# Side-chain substitutions in a minibinder against toxin RelE1

RelE1 is a toxin from bacteria of the phylum Pseudomonadota. The site considered here spans two helices and the edge of a strand, and combines nonpolar side chains, exposed backbone and many charged residues, most of them basic.

Target sequence, possibly one domain of the protein: MPRLIWSPAALWDVERLYRFLADKNPDAARRAAKSIREGMNILRDQPGAGRPVEDMEPEFREWFITFGDSGYVSLYRFDGETAVVLAVRHQREAGY

Starting minibinder, 73 residues: MIKTKYIIVDIRKDENGEPVANIELTEEGKKLTLRELKAQLLRIAMEAFDPKLDEGFDSYMKAVERVLKEKAQ

The binder's second helix lay against target residues including W6, L11 and E15, while its third helix faced the target's Y18 and the stretch from R30 to R37. Each trial made one substitution in the running best, initially this starting design. All structures and effects on binding were computational predictions, not measurements.

## Trial 1: L to K at position 42

Swapped into the running best, lysine was predicted to impair binding severely. The leucine, in helix 2, had rested against the target's E15, and the variant could not be placed reliably. Although lysine can pair with glutamate, nonpolar packing may have mattered more here.

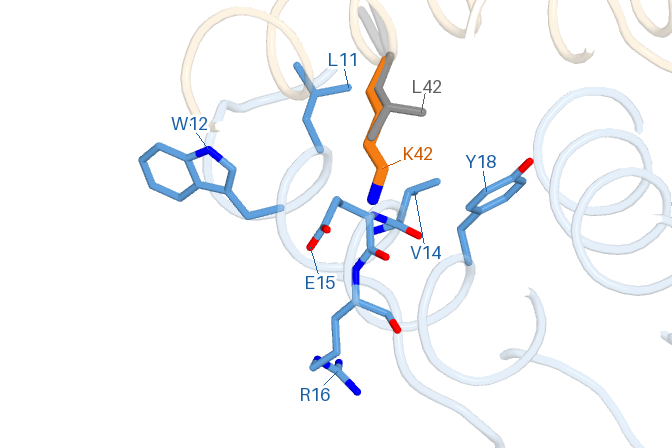
L to K at position 42, overlaid on the earlier pose, with the old side chain gray, the new one orange, and target residues including L11, V14, E15 and Y18 blue. Here and below, any dashes link polar atoms that lie close in one sampled model; the description keeps to bonds found in a majority of the models.

## Trial 2: E to Y at position 47

With tyrosine, predicted binding came out much weaker. The glutamate, in helix 2, had lain against the target's W6 and hydrogen-bonded to its backbone. No dependable pose emerged for the variant, perhaps because a bulky ring could not reproduce that bond.

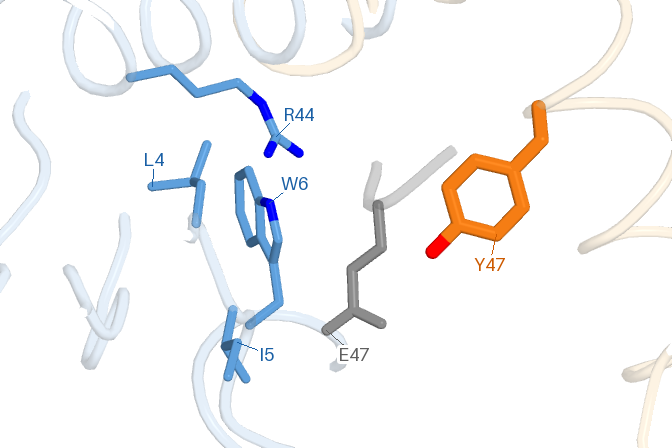
E to Y at position 47, overlaid on the earlier pose beside target L4, I5, W6 and R44.

## Trial 3: L to N at position 42

The asparagine variant's modelled grip was far looser than before, and its placement was uncertain. Short and polar, asparagine probably offered too little surface to replace leucine against the target's E15.

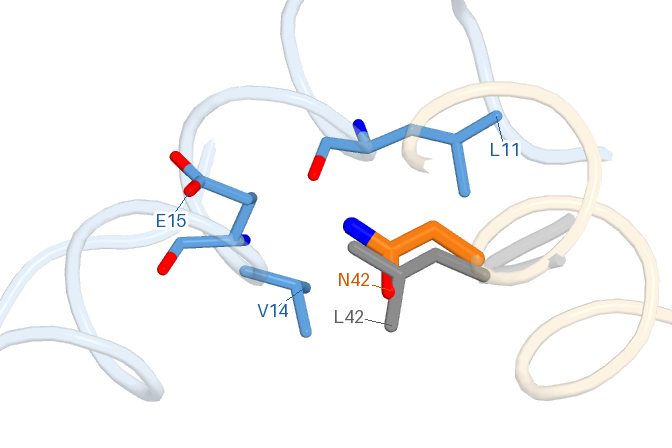
L to N at position 42, overlaid on the earlier pose beside target L11, V14 and E15.

## Trial 4: L to F at position 42

Against the running best, phenylalanine won on predicted binding by a wide margin. Where leucine had met only the target's E15, the ring also reached V14 and Y18. Its broad nonpolar face plausibly covered this part of the target helix more completely. The substitution was carried forward.

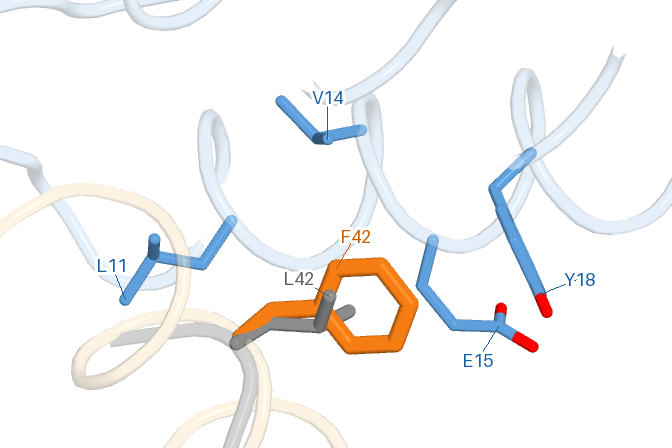
L to F at position 42, with target L11, V14, E15 and Y18.

## Trial 5: E to F at position 47

Computed binding with phenylalanine here worsened sharply, leaving no trustworthy pose. A ring might in principle stack on the target's W6, but this one has no polar group to take over glutamate's hydrogen bond to the backbone, a likely reason for the loss.

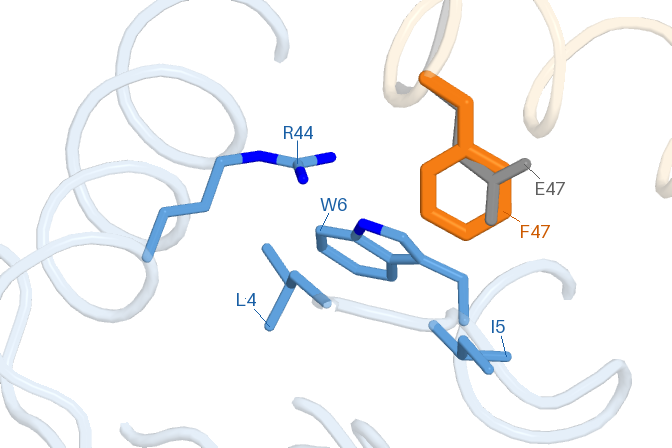
E to F at position 47, superimposed on the earlier pose near target L4, I5, W6 and R44.

## Trial 6: L to E at position 68

The predicted effect of glutamate was strongly detrimental. The leucine, in helix 3, had only grazed the target's R19, and the variant's position was unresolved, so the contacts did not explain the result. Leucine may have supported the binder's own fold.

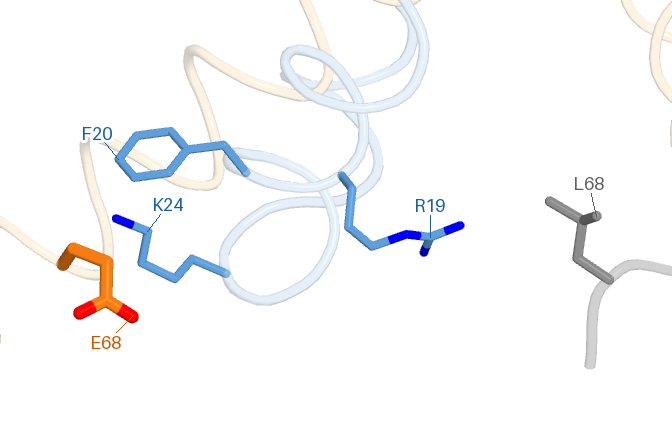
L to E at position 68, superimposed on the earlier pose near target R19, F20 and K24.

## Trial 7: E to M at position 47

Placed in the running best, methionine greatly impaired modelled binding and gave no reliable pose. A flexible side chain thus fared as poorly as the rings, suggesting that the common problem was losing glutamate's hydrogen bond to the backbone of target W6.

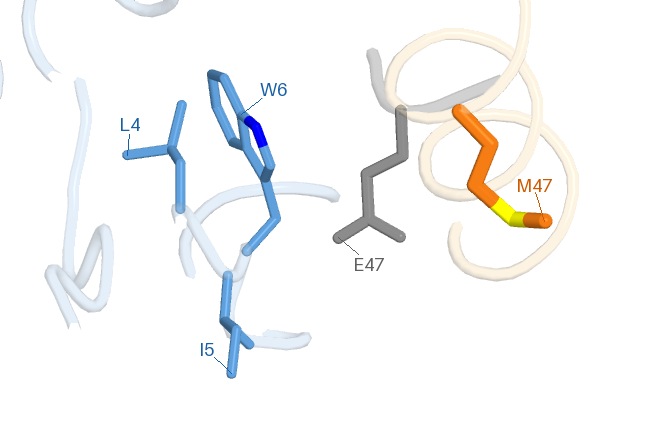
E to M at position 47, superimposed on the earlier pose near target L4, I5 and W6.

## Trial 8: M to E at position 46

With glutamate, computed binding came out far weaker. The methionine had extended from helix 2 to touch the target's W6, L11, V14, A33 and R37. The variant could not be positioned with confidence. Burying a charge in this largely nonpolar patch probably cost more than pairing with the arginine could repay.

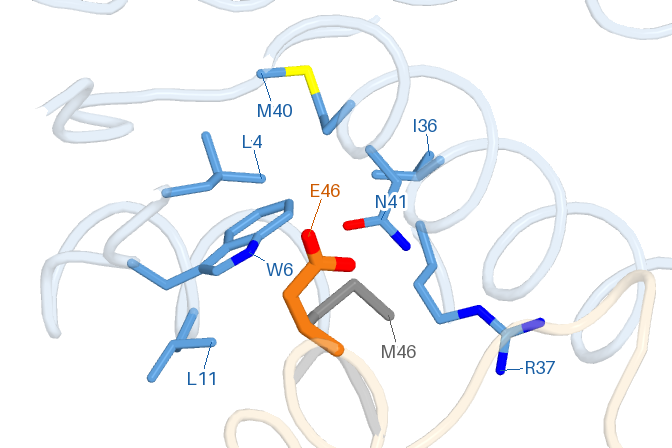
M to E at position 46, overlaid on the earlier pose among target residues including W6, L11, I36 and R37.

## Trial 9: K to R at position 38

The arginine variant's predicted grip was much looser. It kept the lysine's packing and salt bridge from helix 2 to the target's E15, but brought positive charge near the target's R19. Binder E65 switched its salt bridge from target R19 to R30, binder D58 also paired with R30, and binder R35 lost a backbone hydrogen bond to target W12. Repulsion may have contributed, though these shifts did not clearly account for so large a loss.

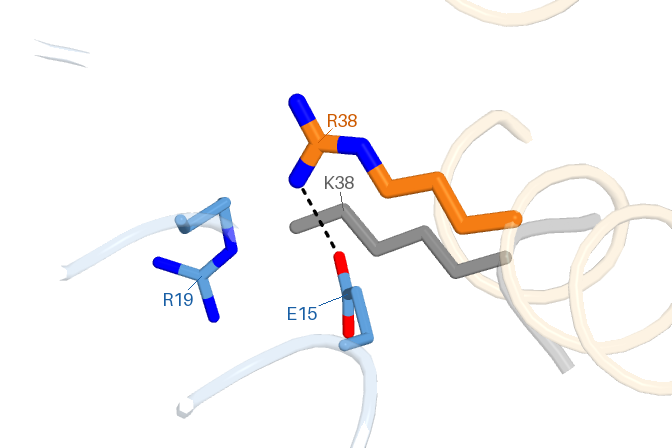
K to R at position 38, with target E15 and R19.

## Trial 10: F to D at position 49

Aspartate was predicted to beat the running best. In this loop, phenylalanine had only brushed the target's R37, and aspartate made similarly faint contact with the target's R44. Nearby, however, backbone hydrogen bonds appeared from binder A45 and A48 to target R37, and from binder E47 to target R44. Contacts with target W12 and a salt bridge to target K34 were lost. A small acidic residue may have let the end of helix 2 settle against the two arginines. The substitution was carried forward with binder F42.

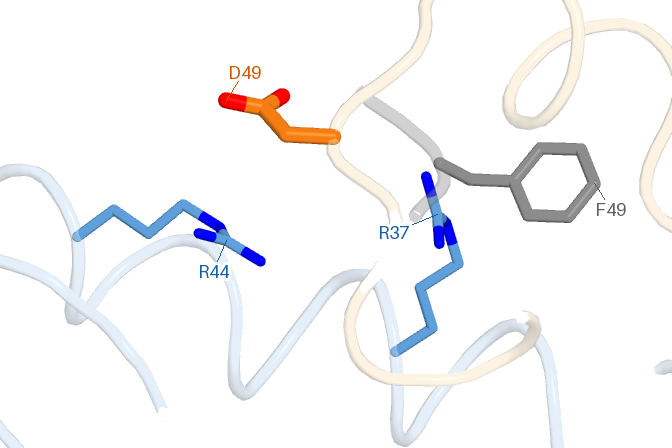
F to D at position 49, with the old binder overlaid on the new pose beside target R37 and R44.

## Trial 11: R to E at position 12

Predicted binding with glutamate held about level. Neither side chain made lasting contact with the target from this position in strand 1, which probably explained why reversing the charge mattered so little. Arginine was retained.

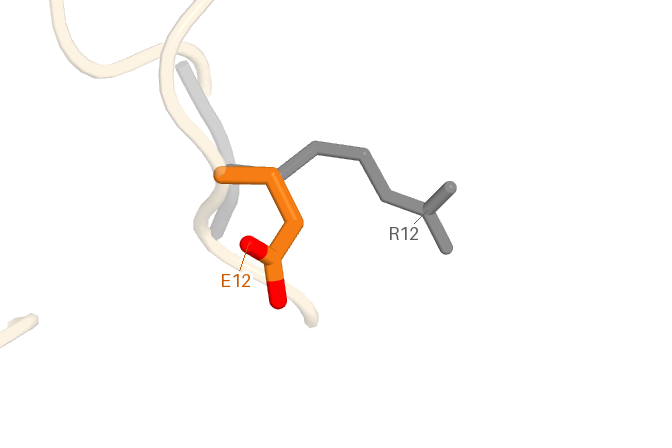
R to E at position 12, with no target residue near enough to be drawn.

## Trial 12: V to M at position 64

The computed effect of methionine was roughly neutral. Valine, in helix 3, had made no persistent target contact. Methionine reached the target's Y18, and binder E47 gained packing against target I5, yet these additions brought no evident benefit. Valine stayed.

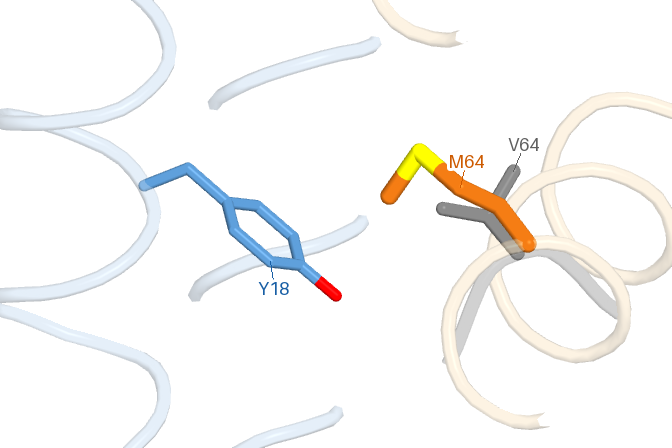
V to M at position 64, with target Y18.

## Trial 13: A to L at position 45

Introduced into the running best, leucine impaired predicted binding. This helix 2 position kept its backbone hydrogen bond to target R37. Contacts with target W12 returned, and binder M46 gained a backbone hydrogen bond to target R44. However, M46 lost its packing on target A33, as did binder K62 on target R30. The extra bulk may have nudged the helices out of their closest fit.

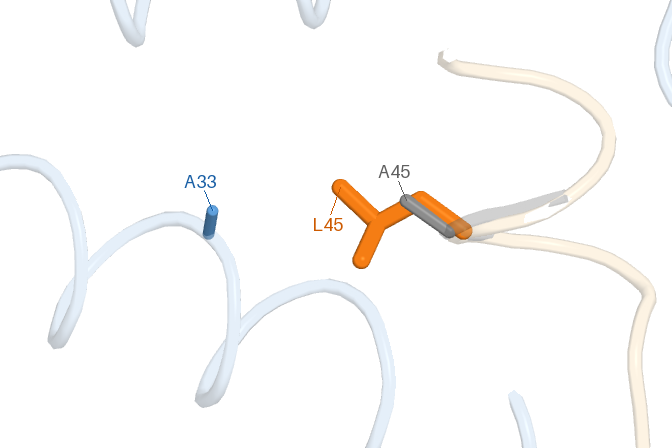
A to L at position 45, with target A33.

## Trial 14: D to E at position 49

With glutamate, modelled binding came out about equal. The longer side chain turned a glancing contact with the target's R44 into packing and a salt bridge, while binder M46 lost touch with target A33. These changes may have cancelled, or negative charge alone may have sufficed. Aspartate was kept.

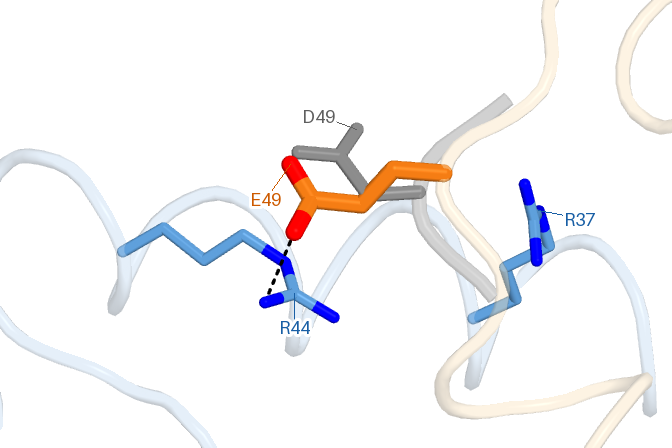
D to E at position 49, with target R37 and R44.

## Trial 15: F to K at position 42

The lysine variant's computed grip was looser than before. Lysine still lay against the target's V14 and E15 and formed a salt bridge with the latter, but lacked the ring's contact with target Y18. Binder K38 also lost its own bridge to E15, so the design apparently traded one ion pair for another while giving up aromatic packing.

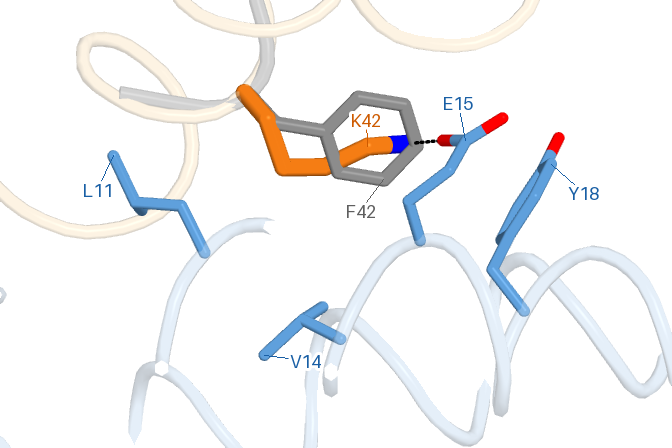
F to K at position 42, with target L11, V14, E15 and Y18.

## Trial 16: E to Y at position 65

Tyrosine roughly tied with the running best on predicted binding. The glutamate, in helix 3, had hydrogen-bonded to the target's Y18 and paired with its R30. Tyrosine found no stable partner, though binder D58 gained packing on target R30. The glutamate's bonds may have been worth little, as is common where water competes for polar groups. The substitution was not adopted.

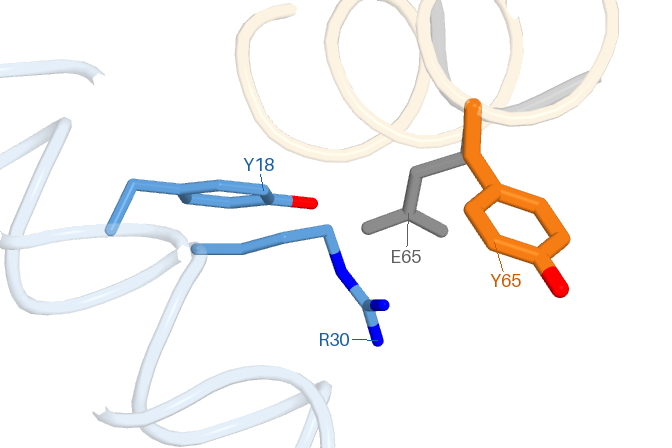
E to Y at position 65, with target Y18 and R30.

## The overall best design

The best design carried L to F at position 42 and F to D at position 49. Its interface was modelled with confidence, and its predicted binding was far better than that of the start.

Final sequence: MIKTKYIIVDIRKDENGEPVANIELTEEGKKLTLRELKAQLFRIAMEADDPKLDEGFDSYMKAVERVLKEKAQ

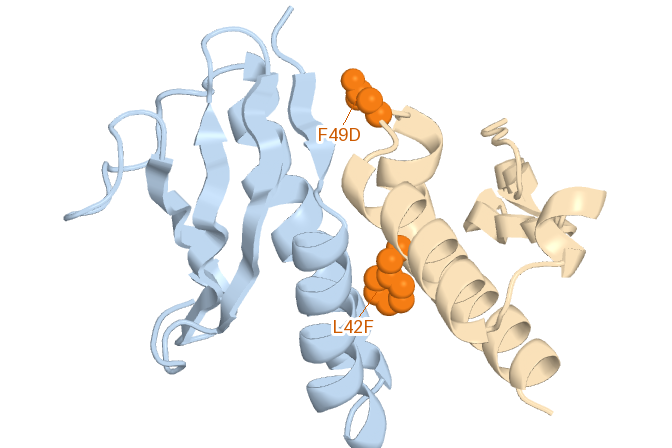
The final complex, with the target pale blue, the binder pale orange, and the substituted binder side chains F42 and D49 as orange spheres.

## What RelE1 wants from a binder

The predictions favored a nonpolar center on binder helix 2: an aromatic ring at position 42 across the target's V14, E15 and Y18, and methionine at 46 against the patch around the target's W6, L11 and A33. Beside it, they favored glutamate at 47 to bond with the target's strand backbone, lysine at 38 to pair with target E15, a small residue at 45, and either acidic residue at 49 near target R37 and R44. On helix 3, binder F57 and M61 supplied packing, while D54 and D58 paired with target R37 and R30, though none of these binder positions was varied.

The predictions disfavored lysine or asparagine at 42, glutamate at 46 or 68, aromatic or nonpolar replacements at 47, leucine at 45, and even the conservative arginine at 38. The substitutions tried at 12, 64 and 65 were tolerated, and an added contact did not by itself mean better predicted binding.